Biochemist: The target is a DinB-like domain-containing protein, with this sequence: MERAQLVKHLMGGEAFMPIDKVLKEVSFDKIGERLHGLPYSFYEVFYHITYTQKDILDYITLDDYKTPKWPEGYWDKKRSPKTKEEWEELKSNFFKERQDLAAYILNENNDLNKPVKNSEDHTLLRELLLVVEHNAYHTGQLILLLRLLGDH

The starting nanobody, numbered sequentially along its chain, is: QVQLQESGGGLVQAGGSLRLSCAASGTIFAFNAMGWYRQAPGKEREFVATITDRGGPDYADSVKGRFTISRDNAKNTVYLQMNSLKPEDTAVYYCAVLEGGYISPESVQTYWGQGTQVTVSS

Modelled complex:
Amino acid sequence: MERAQLVKHLMGGEAFMPIDKVLKEVSFDKIGERLHGLPYSFYEVFYHITYTQKDILDYITLDDYKTPKWPEGYWDKKRSPKTKEEWEELKSNFFKERQDLAAYILNENNDLNKPVKNSEDHTLLRELLLVVEHNAYHTGQLILLLRLLGDH
Amino acid sequence: QVQLQESGGGLVQAGGSLRLSCAASGTIFAFNAMGWYRQAPGKEREFVATITDRGGPDYADSVKGRFTISRDNAKNTVYLQMNSLKPEDTAVYYCAVLEGGYISPESVQTYWGQGTQVTVSS
């Protein structure tokens, strides 16, 4: 089924290491380090992944969608979470968002080829492919950061 | 590369209106903003308005309530409706596309048009 295949790609792991495994391997005490002059930490990249995924979900589904300021609104101002609980909450938010996207896609009443709620031209398929592409791109960055941190 | 073509500038009396258009050719990344900046003689280029590919207009304080930005994503075209024009609005107006920034905010790339003259006479 076309929708089940799209959900498989949303989850990842079809061609590349899934983000789920990357998140299990990283050490909390290292996630705020910006290594070798890079302009981001593991935390900052993962925050960006999670926020962008939520923004796309909201763009698709909310009646009162509010556009974040771009690009600044898609990045946290902190280099690391304040607490381990904040980090765990961010991870929980990522997985909840992904589950909500998957459920929306599997609902056959949502037409993949029609514009989403908040657009006259951006289709559900387009928005899904953006999430898949964006998550895969940044998961590659996270893997490189793990290697630099010594956790991979 | 993104190429930008502005139109709609001209001479208008104070209190009048103009509508600027800017069509982008080439591929624009999905996450972007389009907008307008202006430069009066002897001054630095200043922000006027932007709008993202998702909507969400943002305006300089000096133009709020008088200018309205909009875009047509299917045509990759941004518009600036300028009402209640003042002599102080006289400038060259530049179309801009801002994209990138998914690596960091500092990675934003800006592409500029050639500019269109707007002259507001008293």

Structural biologist: Every structure and binding outcome here is computed, and none is measured.

Biochemist: Say the first trial engineers V108L into the binder. Is the prediction a gain, a loss or no real change in binding?

Structural biologist: No real change. In CDR3, leucine rests against the target's Trp70 and Pro71 just as valine does, so either hydrophobic side chain seems adequate. Some extra packing appears elsewhere without clear benefit, and the starting design remains the incumbent.

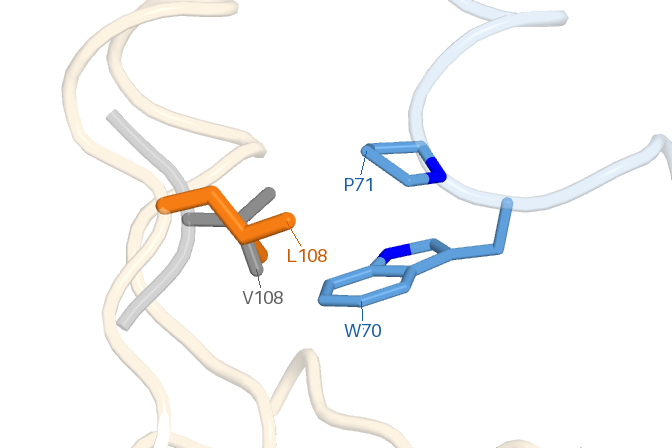
V108L beside target Trp70 and Pro71, with the old side chain gray, the new one orange and target residues blue. Throughout, dashed lines are the polar contacts of just the one model drawn; some don't hold up in repeat predictions, and the text doesn't count them.

Biochemist: Is the predicted effect of A30Y/N32W/V108L on affinity positive, negative or null?

Structural biologist: Negative. In CDR1, Trp32 settles against the target's Trp70, and the binder's Asp53 gains a salt bridge to target Arg126. But Ala30's contact with target Leu130 goes, and tyrosine only grazes Arg126. Since V108L alone is neutral, suspicion falls on the CDR1 changes.

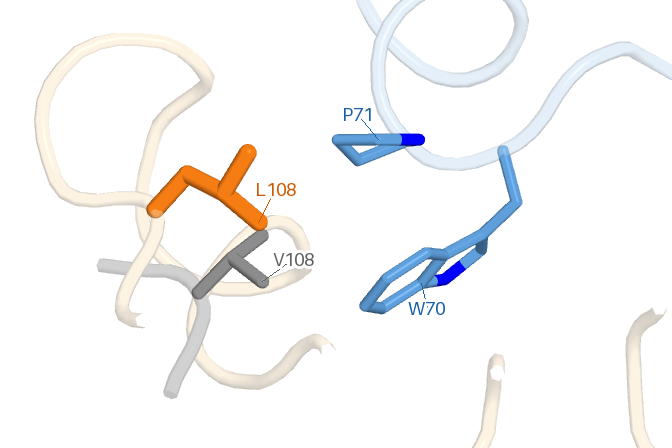
V108L with target Trp70 and Pro71.

Biochemist: Sort S104M into a bin: predicted stronger binder, weaker binder or no change.

Structural biologist: No change. Ser104 in CDR3 touches the target's Pro39, and the longer methionine also reaches Tyr40 and Trp75. There is apparently room here, but covering more surface isn't enough, so we keep serine.

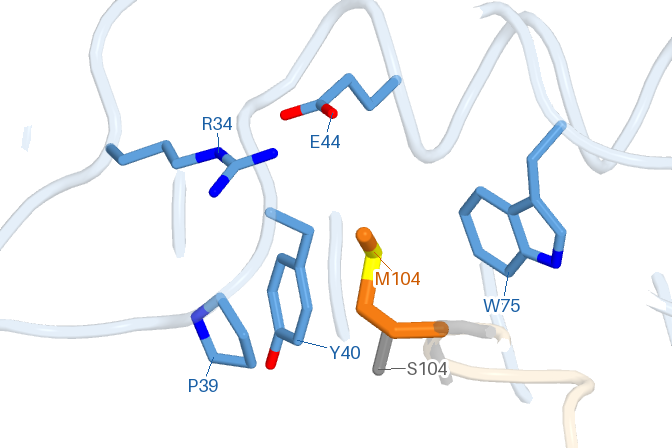
S104M with target Pro39, Tyr40 and Trp75.

Biochemist: What happens to modelled affinity when F31Y/D53W/I103N is introduced?

Structural biologist: It falls sharply, and the nanobody can't be placed reliably. In the incumbent, Phe31 lies against target Thr52, Ile103 against target Tyr40, and Asp53 in CDR2 is peripheral. Making those hydrophobic side chains more polar could hurt, as could the bulky tryptophan, but I can't separate them.

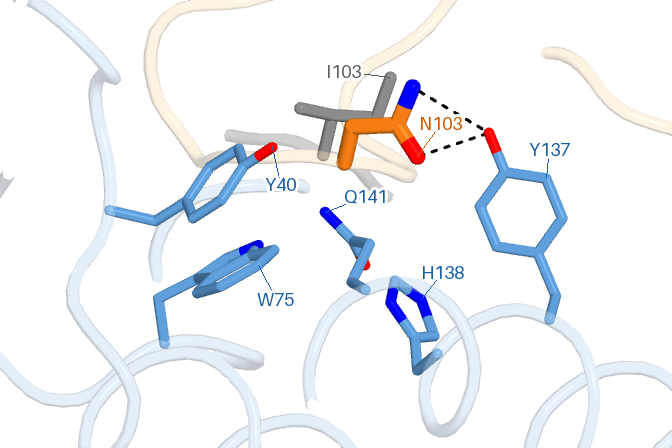
I103N near target Tyr40, Tyr137 and Gln141.

Biochemist: Should I expect G55T/Y102W/I103V to leave binding intact or change it?

Structural biologist: Expect a change, much for the worse, with no trustworthy docked arrangement. The incumbent's Tyr102 hydrogen-bonds to target His138 through a backbone contact, which a larger ring might displace. Valine also shortens the side chain meeting target Tyr40, and threonine restricts CDR2 where glycine allows unusual backbone angles.

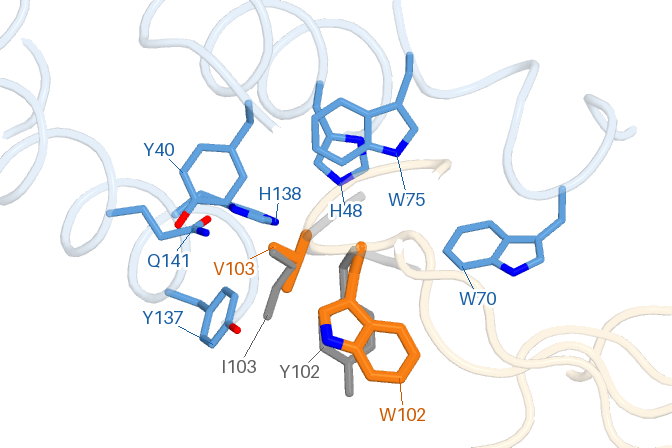
Y102W/I103V near target Tyr40, His48, Trp75 and His138.

Biochemist: Suppose we build in F31L/I103Y/S104T. Predicted gain, loss or neither?

Structural biologist: A large loss. These changes reshape the side chains meeting the target's Thr52, Tyr40 and Pro39, respectively, and the complex becomes too uncertain to read new contacts. Each heavy loss so far replaces the binder's Ile103, though never alone.

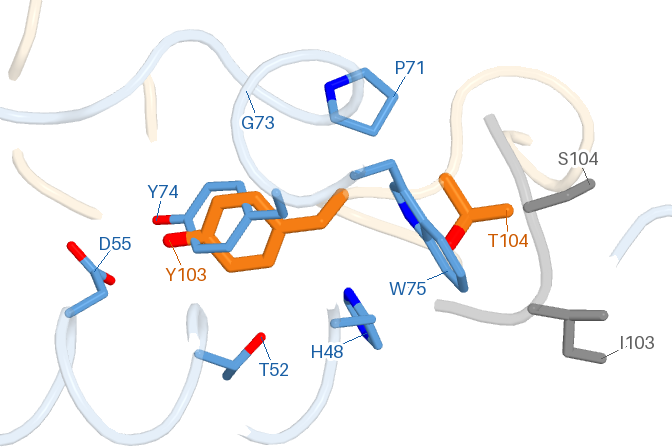
I103Y/S104T laid onto the incumbent's pose, near target Pro71, Tyr74 and Trp75.

Biochemist: For T52D/D53H/L98I, is the computed effect positive, negative or null?

Structural biologist: Negative. The binder's Thr52 contacts target Thr67, whereas aspartate lies against Trp70, perhaps an awkward place for a charge. His53 only brushes target His122 and Arg126, and position 98 stays marginal. Despite new CDR3 packing, the binder's Ala30 loses target Leu130, which may also contribute.

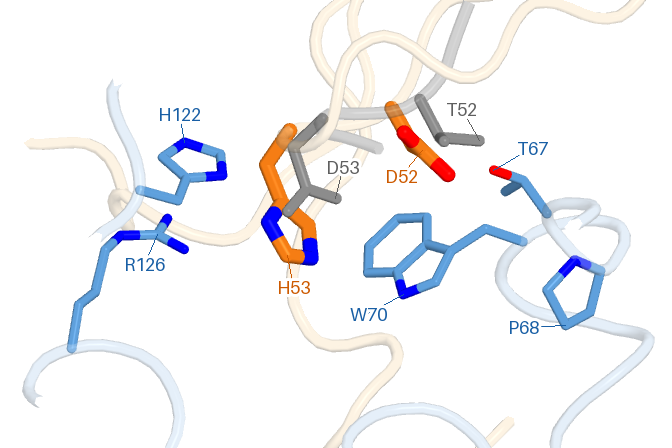
T52D/D53H with target Thr67, Trp70, His122 and Arg126.

Biochemist: Which bin does the prediction give T52K/R54D/L98G: stronger, weaker or unchanged?

Structural biologist: Much weaker, with no credible binding geometry. The incumbent's Arg54 in CDR2 forms salt bridges with the target's Asp55 and Glu127 and leans on Tyr59. Aspartate would offer those acids a repelling charge. That is my leading inference, although the added lysine and the flexible glycine could also matter.

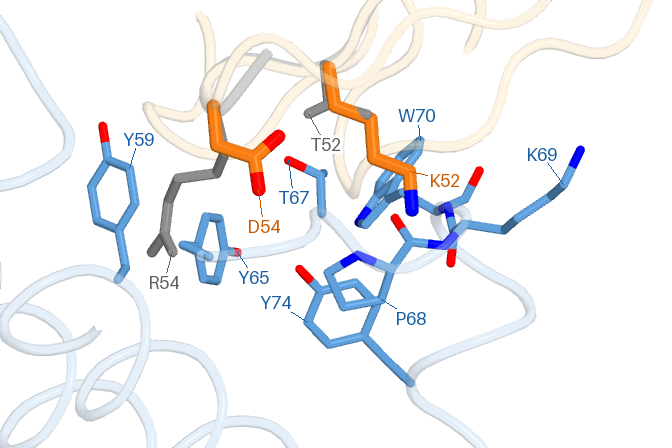
T52K/R54D laid onto the incumbent's pose, near target Tyr59, Thr67 and Trp70.

Biochemist: What does A30D/G55N/Y102Q do to predicted affinity?

Structural biologist: It drops steeply, and the nanobody's placement is again uncertain. Aspartate brings charge to where Ala30 meets the target's hydrophobic Leu130, asparagine replaces the CDR2 glycine, and glutamine alters the residue bonded to target His138. Any of them could be responsible.

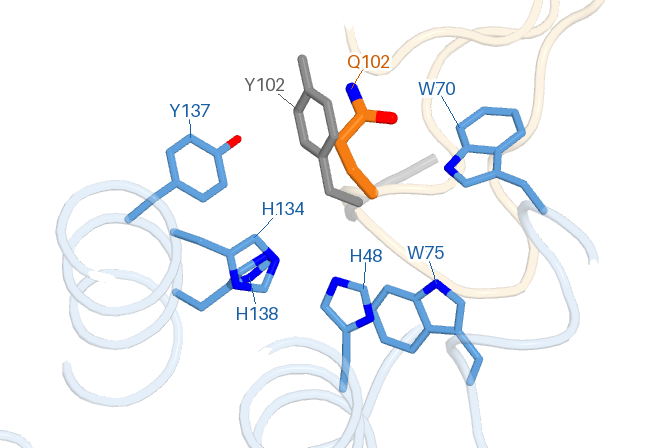
Y102Q near target His48, His134 and His138.

Biochemist: Should I expect Y102S to preserve binding or alter it?

Structural biologist: Alter it, for the better, according to the prediction. Serine keeps the backbone hydrogen bond to target His138 and adds one to His48. The ring is evidently dispensable, and I infer that a small side chain lets the loop sit better against these histidines. This variant becomes the incumbent.

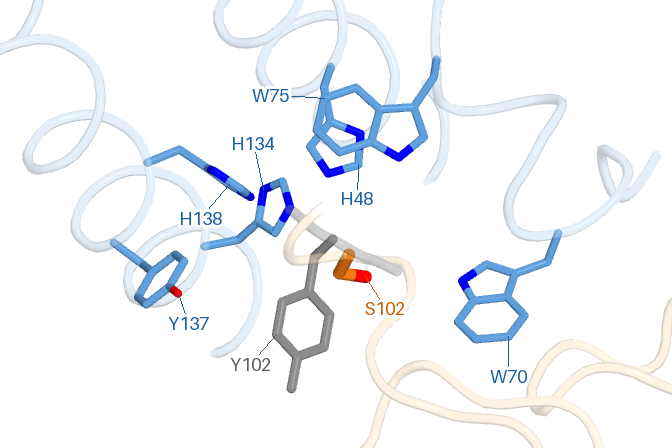
Y102S with target His48, Trp70, Trp75 and His138.

Biochemist: Say we add T52N/R54P/G55M to that. Is a gain, a loss or no real change expected?

Structural biologist: A large loss, with no dependable model of the complex. The binder's Thr52 and Gly55 hardly touch the target, but proline removes Arg54's salt bridges to target Asp55 and Glu127. It also constrains CDR2 just as the neighboring glycine disappears, so both charge and loop shape may suffer.

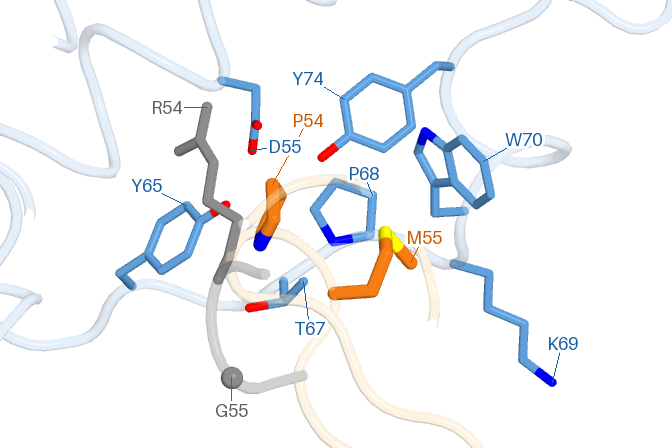
R54P/G55M laid onto the incumbent's pose, near target Asp55, Tyr65 and Thr67.

Biochemist: Is F31M/S102Y/I103W predicted to be positive, negative or null?

Structural biologist: Negative. The incumbent's Phe31 covers the target's Thr52, Ile56 and Leu130, while methionine keeps only Leu130, which the binder's Ala30 now loses. Tyr102 lacks serine's hydrogen bonds to target His48 and His138. Trp103 reaches target Tyr40 as well as Tyr137, and binder Asp53 gains contacts, but these apparently don't compensate.

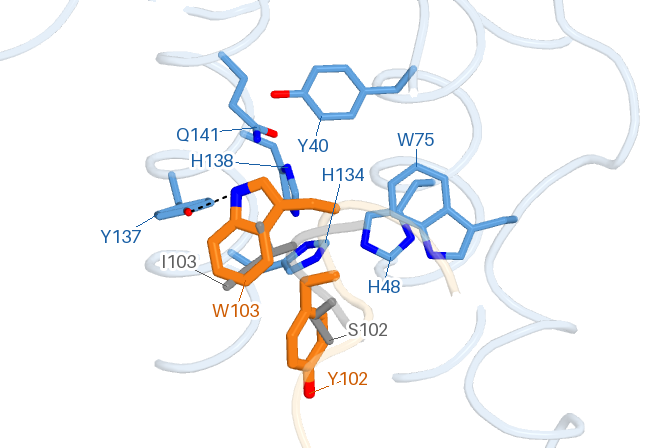
S102Y/I103W with target Tyr40, His48, Tyr137 and His138.

Biochemist: Sort A30Y by itself: predicted stronger, weaker or no change?

Structural biologist: Weaker. Tyrosine keeps alanine's contact with target Leu130 and adds Arg126, so the contacts don't explain the decline. The site may simply suit a small residue, which would also fit the earlier combinations placing tyrosine or aspartate there.

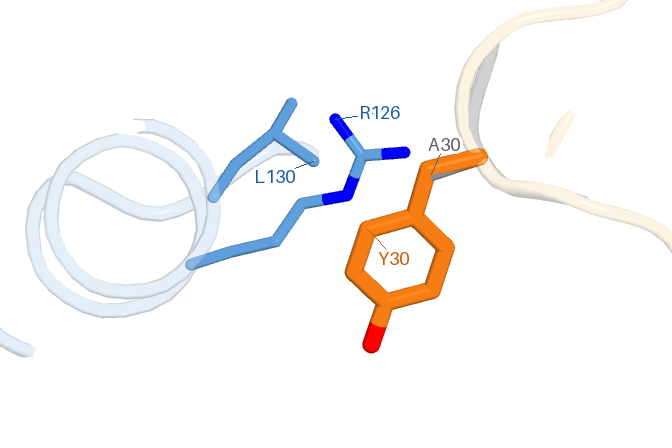
A30Y with target Arg126 and Leu130.

Biochemist: What happens to computed affinity with E106D?

Structural biologist: It holds steady. Glu106 in CDR3 skims the target's Pro39, and the shorter aspartate sits more closely against it with the same charge. That seems to matter little, and glutamate stays.

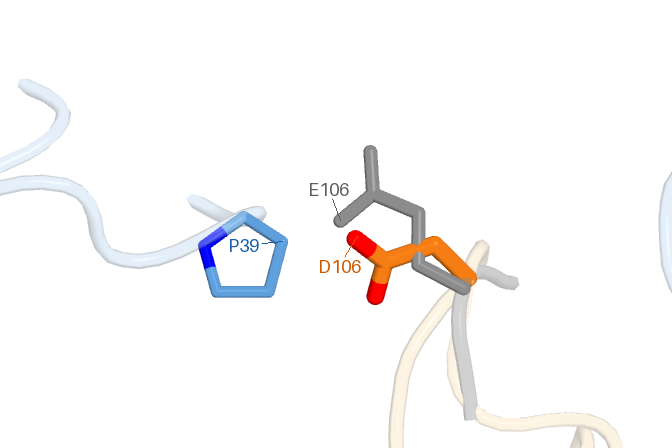
E106D with target Pro39.

Biochemist: Should I expect D53H/S104D/P105L to leave binding as it is, or change it?

Structural biologist: Change it, for the better, in the prediction. His53 lies against the target's Trp70, where aspartate only grazed Tyr59 and His122. Asp104 extends serine's contact with target Tyr40 to Pro39 and Trp75. Leu105 keeps proline's contact with Trp75 and adds target Pro71, which the binder's Val108 gives up. The binder's Arg54 also gains target Tyr65 and Thr67.

Broader packing on these rings plausibly helps, but no single change earns the credit: D53H also appears in an unfavorable combination, and methionine at 104 reaches the same residues without benefit. All of these changes join the incumbent.

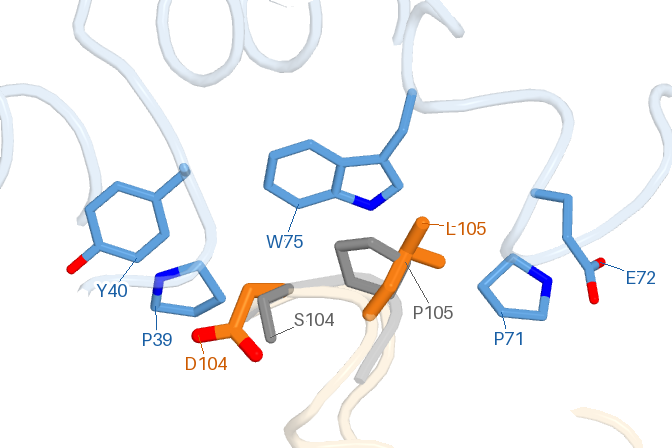
S104D/P105L with target Pro39, Tyr40, Pro71 and Trp75.

Biochemist: Which design is best overall?

Structural biologist: That one, carrying D53H/Y102S/S104D/P105L. It has a confidently modelled interface and is predicted to bind far better than the start. Its sequence is: QVQLQESGGGLVQAGGSLRLSCAASGTIFAFNAMGWYRQAPGKEREFVATITHRGGPDYADSVKGRFTISRDNAKNTVYLQMNSLKPEDTAVYYCAVLEGGSIDLESVQTYWGQGTQVTVSS

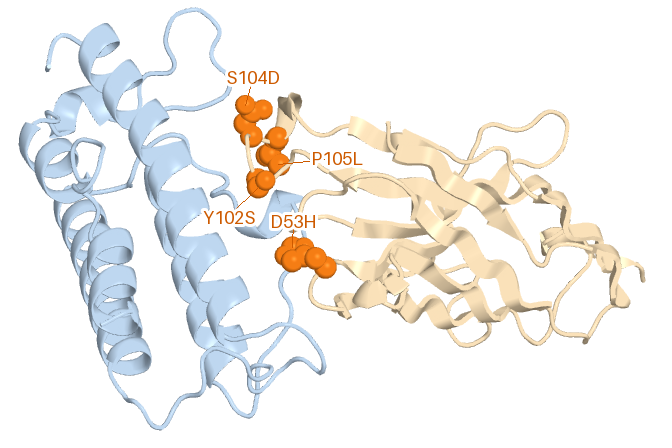
The final complex, with the target pale blue, the binder pale orange and the side chains that differ from the start as orange spheres.

Biochemist: So what does this target want from a binder?

Structural biologist: The predictions favor charge pairing from CDR2: Arg54 against the target's Asp55 and Glu127, despite target Arg126 nearby, and Asp58 against target Lys69. In CDR1, they favor a small Ala30 on target Leu130 and an aromatic Phe31 spanning target Thr52, Trp70 and Leu130. The binder's Ala33, Thr52 and His53 also gather around that tryptophan.

In CDR3, they favor the small Gly101 and Ser102, with backbone hydrogen bonds from the glycine to target Trp75 and from the serine to target His48 and His138. Asp104 and the hydrophobic Leu105 together cover the target's Pro39, Tyr40, Pro71 and Trp75, while positions 106 and 108 tolerate conservative swaps.

They disfavor tyrosine at binder positions 30 and 102. Replacing the binder's Phe31, Thr52, Arg54, Gly55 or Ile103 also looks risky, though that evidence comes only from combined changes. Extra contact alone is a poor guide to predicted affinity here.